# An antibody Fv against FrhD, mutation by mutation

## The starting design and how it sat

The starting design was an antibody Fv set against the delta subunit of coenzyme F420 hydrogenase (FrhD) from Methanocaldococcus jannaschii. All structures and binding changes described here were predicted by computation, not observed in experiments.

Target: MNETMKAEIESQDDELFDLTPSYLKKEIMVLACGNILFADDGFSVHVIEKLNKILTDKEKQKIALVDAGAGAPQQVLTLIDENSKTKKIIVVDVIDWGIKPGEIKIIEKDELPNPKYHRLDSHDWPLAPLLREVAEKYNIEVKVVGCQAKYISEPDVYIGLSEEVEKAVDKAVEIILRELRGD

Starting Fv: VH: QVQLVQSGAEVKKPGASVKVSCKASGYTFTGYYMNWVRQAPGQGLEWMGDINPRSGGTNYDEKFQGRVTMTRDTSISTAYMELSRLRSDDTAVYYCARGYIRFWSGYMDVWGQGTTVTVSS VL: DIQMTQSPSFLSASVGDRVTITCRASQGISSYLAWYQQKPEKAPKRLIYAASRLQSGVPSRFSGSGSGTEFTLTISSLQPEDFATYYCQQYNSYPYTFGQGTKLEIK

Backbone model:
């Protein structure tokens, strides 16, 4: 069970007329993509689970840890508008970059594809160009922390990371903490 | 093993429609875009559009807007491309090709075997 | 739309030759470029993605380079099985677009 997501997706009952998701009321979003059921595809979930244990309660007032799964990160991004408090998005995912398994690639906003003639009202967009368009529209800082997977077990269920990707979890956490704390 | 297996060759008359199927196996169907690319005899590759199989939403090249419909049935991991009001210059091999839906999308890593569609009067 | 222009469109070469195929984008596409090999009557096969990353199982004699608007596919020592048509493809923006192809034939 992903208790981190339940803790960070707060009920809006405290503000009777405010239906804004709680993760959009915080300045920094750490967006985890992938599915813990498919071996290395669970990398980002392990990263945010460790971050949840390390971040202080004061830091969590400004930082949302969001587990969007393999299929929903576009839905998270499409809810951002001019009223959202989001100033920085850190995306955590596995990548297919052709580098050694467990190696981490950091990607900045202007390295993302630029989706020409796309509309923001659709969940049909590829994640990277959507991220760039949303970030440019609302002046949001972006960093992508991608780990080269070794093994994704899909469609077979296998819970657990390869050795190389498991070692990368701590490295990714260190990189993300430096970003969150201004180092 | 990731595989895309397409339906068989079709012969059509101008004005008809054709619907090509692409059955996926060996991966989670809803985790990848399905692209459709065609190739006229002796010509290059032409991207027609893609579909997000989770949502069913589509992106078409403007050239085909209004004539192409891409759909899918997630219960049988199958994508479909329908091209209507066929003309002789629609004669081509039609390929399905998957692309990663999450971060590194747009290149096509696995292709179907192709479906030849011949439009002749 | 981003136009992709390959050069040359046709190339005749001998086994053992080093060949270079270039691909130019009408706008900057960063490194969002793939190369495909297609043999007659077959589906294309991805060789390279992200401009320079070799697909697993592709022989090391293939290499890619470039960023922005100018890209190169190099085959360091041609083998008999390399005679095919090669396509570049940008995936920076919709619509995705291919170069017109480079047909590589035995001399």
């Amino acid at each position: 069970m992903n208790e981190t997501m339940k803790a960070e997706i707060e009920s809006q009952d405290d503000e009777l007329f405010d239906l804004t998701p709680s993760y959009l009321k915080k300045e920094i979003m750490v967006l985890a993509c992938g599915n813990i059921l498919f071996a290395d595809d669970g990398f980002s979930v392990h990263v945010i689970e460790k971050l949840n244990k390390i971040l202080t309660d004061k830091e969590k007032q400004k930082i949302a840890l969001v587990d969007a799964g393999a299929g929903a990160p576009q839905q998270v991004l499409t809810l951002i508008d001019e009223n959202s408090k989001t100033k920085k998005i850190i995306v955590v995912d596995v990548i297919d970059w052709g580098i050694k398994p467990g190696e981490i690639k950091i990607i900045e906003k202007d390295e993302l594809p630029n989706p020409k003639y796309h509309r923001l009202d659709s969940h049909d967009w590829p994640l990277a160009p959507l991220l760039r368009e949303v970030a440019e529209k609302y002046n949001i800082e972006v960093k992508v922390v991608g780990c080269q997977a070794k093994y994704i077990s899909e469609p077979d269920v296998y819970i657990g990371l390869s050795e190389e990707v498991e070692k990368a979890v701590d490295k990714a956490v260190e990189i993300i903490l430096r970003e969150l704390r201004g180092d | 093993q990731v595989q895309l297996v397409q339906s068989g060759a079709e012969v059509k008359k101008p004005g008809a429609s054709v619907k090509v199927s692409c059955k996926a196996s060996g991966y989670t169907f809803t985790g990848y875009y399905m692209n459709w690319v065609r190739q006229a005899p002796g010509q290059g590759l032409e991207w027609m559009g893609d579909i997000n199989p989770r949502s069913g939403g589509t992106n078409y090249d403007e050239k085909f807007q209004g004539r192409v419909t891409m759909t899918r049935d997630t219960s049988i991991s199958t994508a479909y491309m329908e091209l209507s009001r066929l003309r002789s210059d629609d004669t081509a091999v039609y390929y399905c090709a998957r692309g990663y839906i999450r971060f590194w999308s747009g290149y096509m890593d696995v292709w179907g075997q192709g479906t030849t569609v011949t439009v002749s009067s | 739309d981003i136009q992709m222009t390959q050069s040359p469109s046709f190339l005749s070469a001998s086994v053992g030759d080093r060949v270079t195929i270039t691909c130019r984008a009408s706008q900057g596409i960063s490194s969002y470029l793939a190369w495909y090999q297609q043999k007659p009557e077959k589906a294309p096969k991805r060789l390279i993605y992200a401009a320079s990353r070799l697909q697993s199982g592709v022989p090391s004699r293939f290499s890619g380079s470039g960023s922005g608007t100018e890209f190169t596919l190099t085959i360091s020592s041609l083998q008999p099985e390399d005679f095919a048509t090669y396509y570049c493809q940008q995936y920076n923006s919709y619509p995705y677009t291919f170069g017109q192809g480079t047909k590589l034939e035995i001399k």

Antibody residues carry HC (heavy chain) or LC (light chain) and are numbered sequentially along each chain. Residues without a prefix belong to the target.

CDR-H3 sat at the centre. HC R102 formed salt bridges with D41 and D93, HC F103 lay among L112, L127, A128, L131 and V144, and HC W104 rested against I95, W97 and I107. On one flank, HC T28 hydrogen-bonded to E154, and HC Y33 to the backbone of D124 and W125. On the other, LC Y49 hydrogen-bonded to D96, LC A50 and LC R53 met W97, and LC Y32 and LC S93 followed the stretch from E111 to N114.

## CDR-H3 and its flanks

The binder with HC G31S/I101Y/S105G was predicted to match the starting design, which remained the parent. HC S31 only grazed E154, HC Y101 lost the isoleucine's faint contacts with Q74 and L127, and HC G105 brushed P126 as the serine had. These positions seemed to contribute little in this pose.

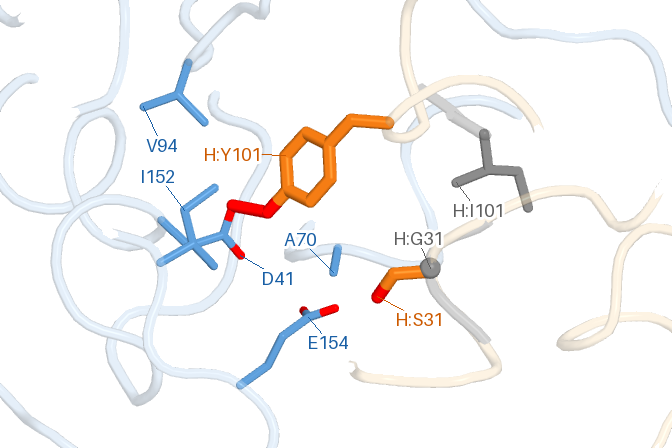
HC I101Y/G31S near target D41, A70 and E154, with the old binder laid onto the new pose, old side chains in gray, new ones in orange and target residues in blue. Only one of the repeated predictions is pictured each time, with dashes for its possible hydrogen bonds; the description keeps to bonds found in a majority of the models.

After HC G26R/N59R and LC Y49W, the binder was expected to bind more loosely. It could not be placed reliably, so no new contacts explained the result. In the parent, LC Y49 had hydrogen-bonded to D96, while the other two positions were marginal. Losing the tyrosine hydroxyl may have mattered, but the arginines could not be excluded.

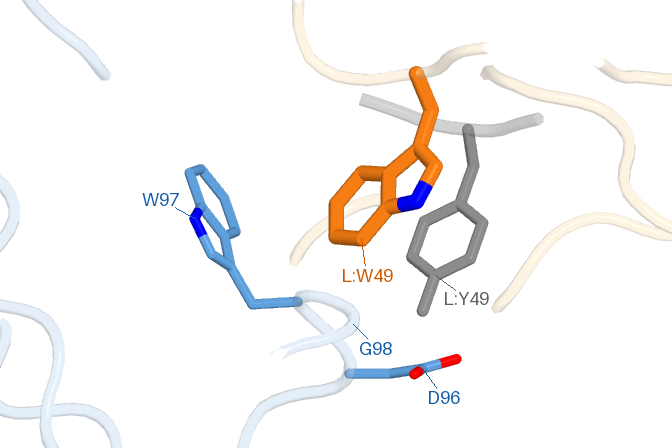
LC Y49W beside target D96, W97 and G98.

The variant with HC I101Y/W104F and LC R53S was predicted to bind far more strongly and became the parent. HC F104 kept W97 and I107, trading I95 for P113 and A128, while HC F103 gained a backbone hydrogen bond with A128. LC S53 retained the arginine's bond to the W97 backbone and settled against G98, and HC Y101 just reached A70. Smaller side chains around W97 may have eased the fit, though no mutation was isolated.

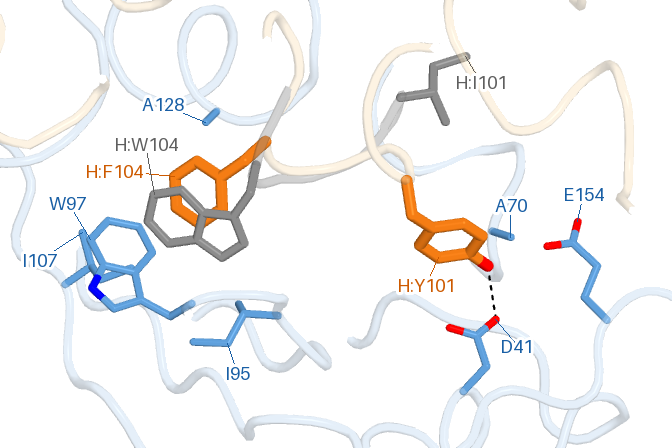
HC I101Y/W104F among target A70, I95, W97, I107 and A128.

The binder with HC F103M/F104W matched the parent in predicted binding and was not kept. HC M103 left L112 and L131 but held L127, A128 and V144, adding a backbone bond with L127. HC W104 met the same residues as the phenylalanine. The hydrophobic patch apparently accepted a flexible side chain in place of a ring.

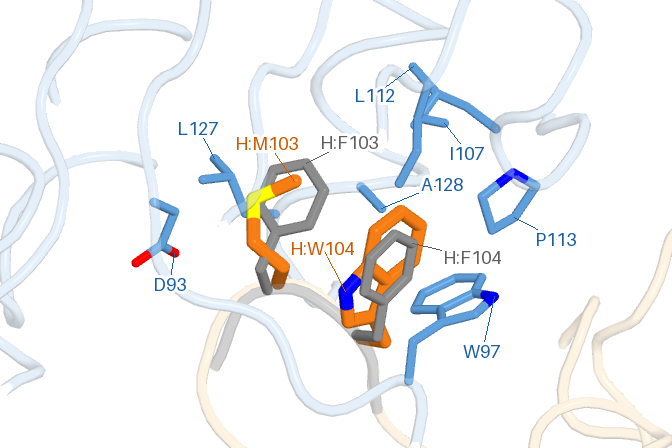
HC F103M/F104W among target W97, I107, L112, L127 and A128.

After HC T28H/T58Y/Y107H and LC Y32W, computed binding was looser. HC H28 spread beyond the threonine's partner, E154, to cover I152 through D156, and the HC Y58 backbone bonded to S122. HC H107 and LC W32 repeated the old contacts. However, HC Y33 lost its hold on D124, W125 and P126, which may have outweighed the gains.

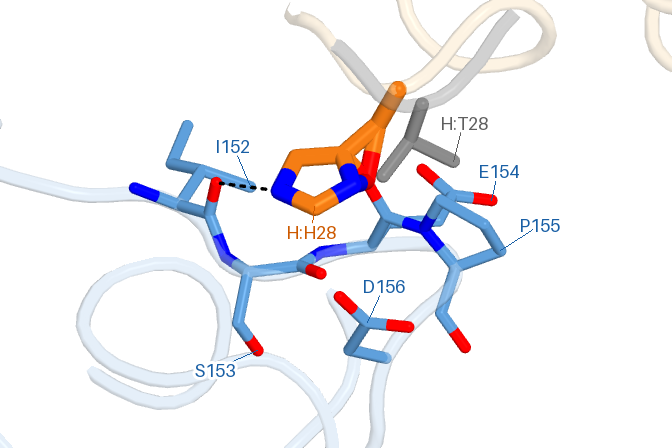
HC T28H along target I152 to D156, with the old binder laid onto the new pose.

The variant with HC G26Y and LC Y32W/N92Y/Y94Q probably bound less strongly, although this prediction was uncertain. LC Y92 engaged P113, N114 and R132, while LC Q94 exchanged the tyrosine's H118 and P126 contacts for R119. The other two mutations left local contacts unchanged. In the core, HC F103 lost L112, V144 and its backbone bond with A128, suggesting that gains at the edge had come at the centre's expense.

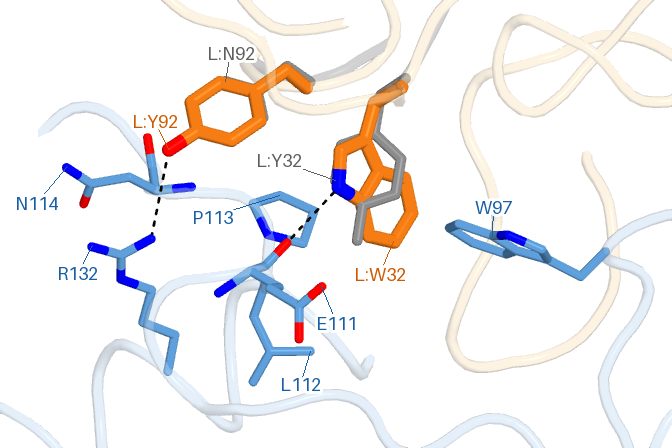
LC Y32W/N92Y near target W97, E111, P113, N114 and R132.

The binder with HC F103I/F104W was modelled as matching the parent, which stayed in place. The shorter HC I103 kept only L127 and A128 and lost the backbone bond. HC W104 shifted from P113 and A128 toward I95, L112 and V144, so the larger ring may have covered surface that the isoleucine left open.

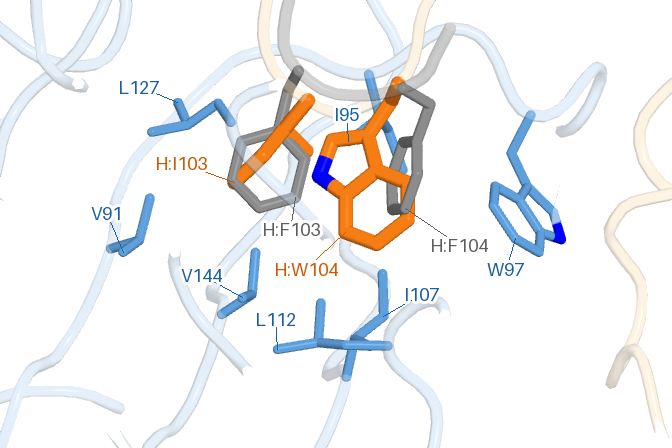
HC F103I/F104W among target I95, W97, L112, L127 and V144.

After HC N35H/F103L/F104W and LC Y91W, the binder was predicted to bind tighter, and it became the parent. HC L103 touched less of the hydrophobic patch than phenylalanine, lying against D93 and L127, but preserved the A128 backbone bond. HC W104 added I95, and LC W91 reached W97 where tyrosine had made no lasting contact. HC H35 stayed off the target, and HC Y107 gained a bond to the D96 backbone. Fuller aromatic enclosure of W97 plausibly helped, but the gain belonged to the set.

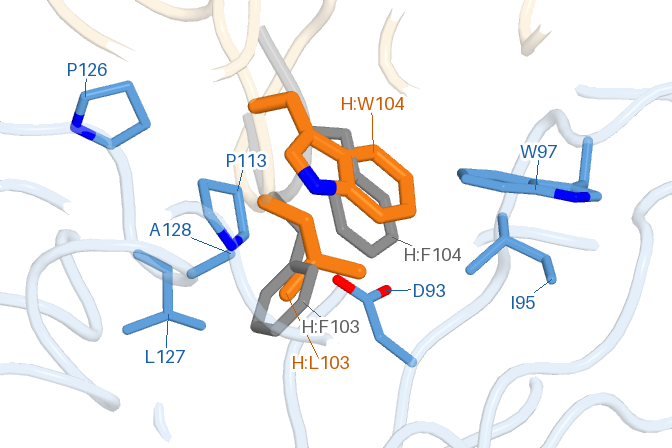
HC F103L/F104W among target D93, I95, W97, L127 and A128.

## CDR-H1 and the light-chain loops

The variant with HC G31Y and LC S31K was expected to bind less strongly. HC Y31 made a new hydrogen bond to target N35, but LC K31 lost the serine's light touch on W97. LC Y32 and LC W91 also came away from W97, a loss the new bond apparently did not repay.

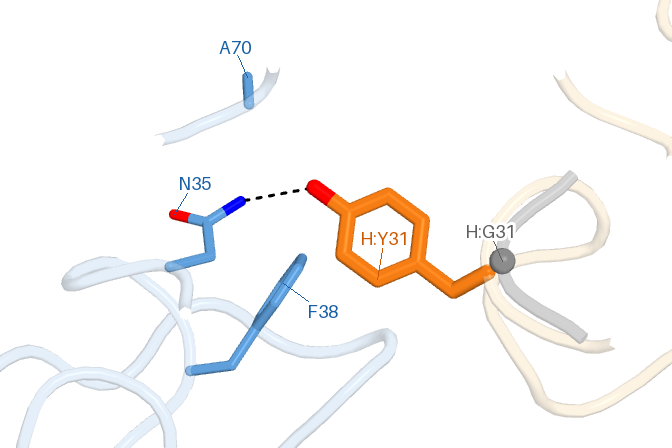
HC G31Y near target N35, F38 and A70.

The binder with HC Y33W/M108F was computed to match the parent and was set aside. HC W33 replaced the tyrosine's bonds to the target backbone with packing across D124, W125 and P126, seemingly an even exchange. HC F108, like the methionine, had no stable contact. Elsewhere, HC N52 gained a bond to D124 and LC Y32 lost L112.

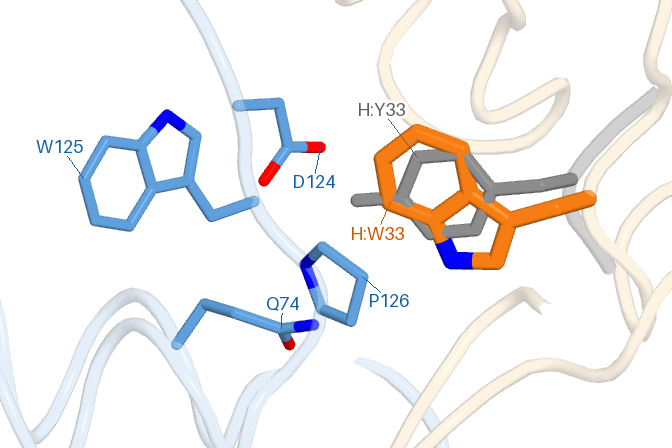
HC Y33W against target D124, W125 and P126.

After HC T28I, the binder was predicted to bind as before, and the parent was retained. Isoleucine gave up the threonine's side-chain hydrogen bond to E154 but kept the backbone bond and the packing. This single mutation suggested that the hydroxyl was dispensable.

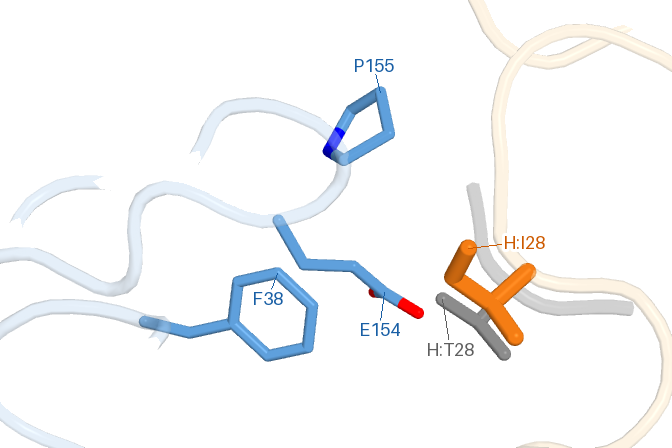
HC T28I beside target F38, E154 and P155.

The variant with HC G31Y/S105M and LC S93D was modelled as binding far less strongly. HC Y31 hydrogen-bonded to D41, and HC M105 pressed on P126, which serine had only skimmed. LC D93 left the N114 backbone for that of K116 and Y117. Despite these new contacts, LC W91 lost W97, so the mutations may have shifted the light chain out of position.

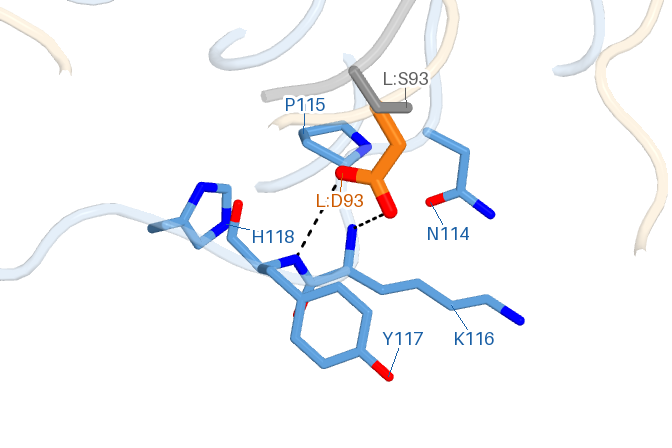
LC S93D along target N114 to H118.

The binder with HC G31Y and LC A50D was predicted to underperform the parent by a wide margin. HC Y31 again reached D41, while LC D50 hardly met W97, where alanine had fitted closely. LC Y32 lost W97, LC Y49 lost D96, and HC D109 came near the similarly charged D96. A carboxylate probably suited this aromatic, acidic patch poorly, though its effect could not be separated from the tyrosine's.

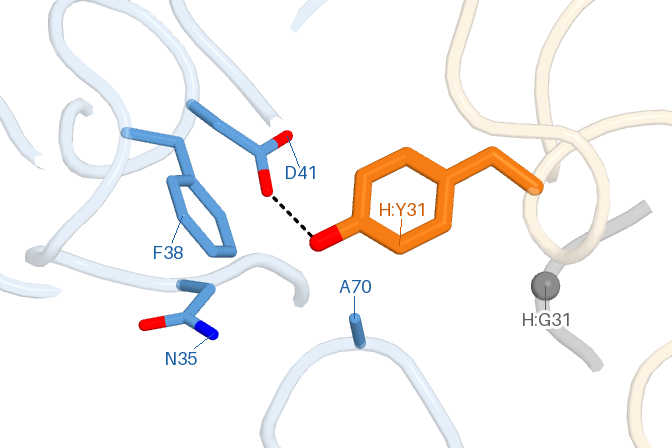
HC G31Y near target N35, F38, D41 and A70.

After HC Y33W and LC S93T, predicted binding was slightly tighter, and this variant became the parent. HC W33 again traded hydrogen bonds for packing along D124 to P126. LC T93 kept the serine's bond to the N114 backbone and added packing there, while HC L103 gained A128 and LC S31 closed on W97. Since HC Y33W had appeared in a neutral variant, threonine's extra methyl group may have tipped the balance.

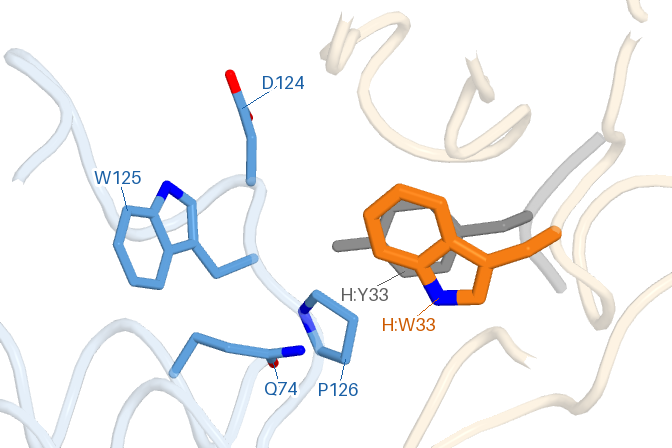
HC Y33W with target Q74, D124, W125 and P126.

The variant with HC W33Y and LC T93S/Y94W was expected to bind far less strongly. LC W94 added H118 to the existing P126 contact, but the reverted residues did not recover their earlier roles: HC Y33 bonded only to D124, and LC S93 lost N114 altogether. HC Y100 also lost its bond to the D96 backbone. The reversions undid only a slight gain, so the bulk of LC W94 was the likeliest cause.

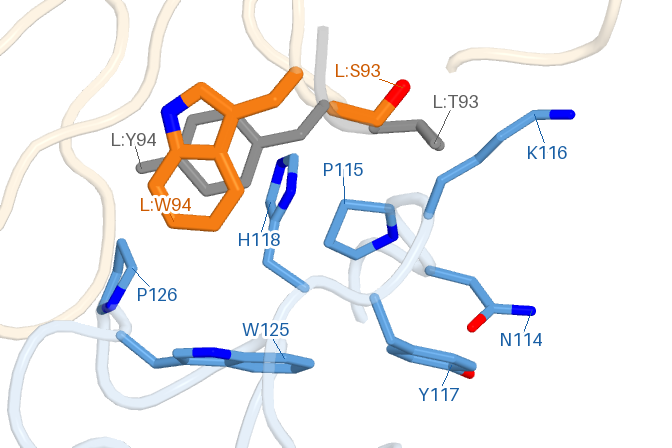
LC T93S/Y94W near target N114, H118, W125 and P126.

## The whole interface

The best design carried HC Y33W/N35H/I101Y/F103L and LC R53S/Y91W/S93T, with HC W104 back as it began. Its interface was modelled confidently, and it was predicted to bind far more strongly than the starting Fv.

Final Fv: VH: QVQLVQSGAEVKKPGASVKVSCKASGYTFTGYWMHWVRQAPGQGLEWMGDINPRSGGTNYDEKFQGRVTMTRDTSISTAYMELSRLRSDDTAVYYCARGYYRLWSGYMDVWGQGTTVTVSS VL: DIQMTQSPSFLSASVGDRVTITCRASQGISSYLAWYQQKPEKAPKRLIYAASSLQSGVPSRFSGSGSGTEFTLTISSLQPEDFATYYCQQWNTYPYTFGQGTKLEIK

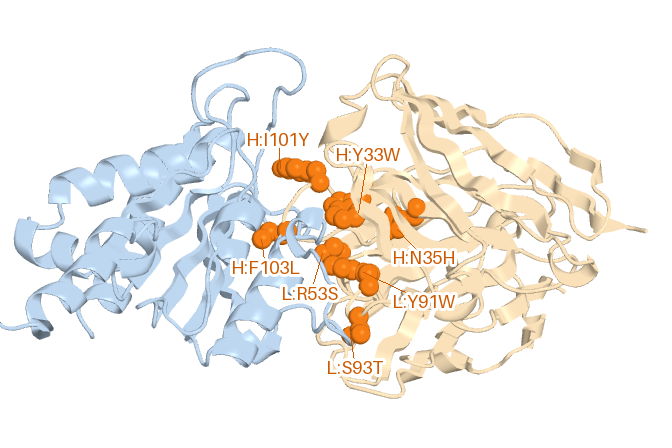
The final complex, with the target in pale blue, the binder in pale orange and the side chains that differ from the start as orange spheres.

At the centre, the predictions favored a charged and hydrophobic CDR-H3 tip. HC R102, never varied, paired with D41 and D93. HC position 103 accepted several hydrophobic side chains, with leucine and a backbone bond to A128 in the best design, and HC position 104 took either phenylalanine or tryptophan against W97 and I107.

Around that core, the favored designs enclosed W97 with aromatic LC Y32 and LC W91 and small LC A50 and LC S53, while LC Y49 hydrogen-bonded to D96. They kept an aromatic at HC position 33 over D124 to P126 and a small hydroxyl side chain at LC position 93 beside N114.

The predictions argued against tyrosine at HC position 31, where glycine or serine was tolerated, against aspartate at LC positions 50 and 93, and against tryptophan at LC positions 32, 49 and 94, although each was tried only alongside other mutations. New contacts at the rim did not improve predicted binding when the hold on W97, the hydrophobic core or the D124 to P126 loop loosened.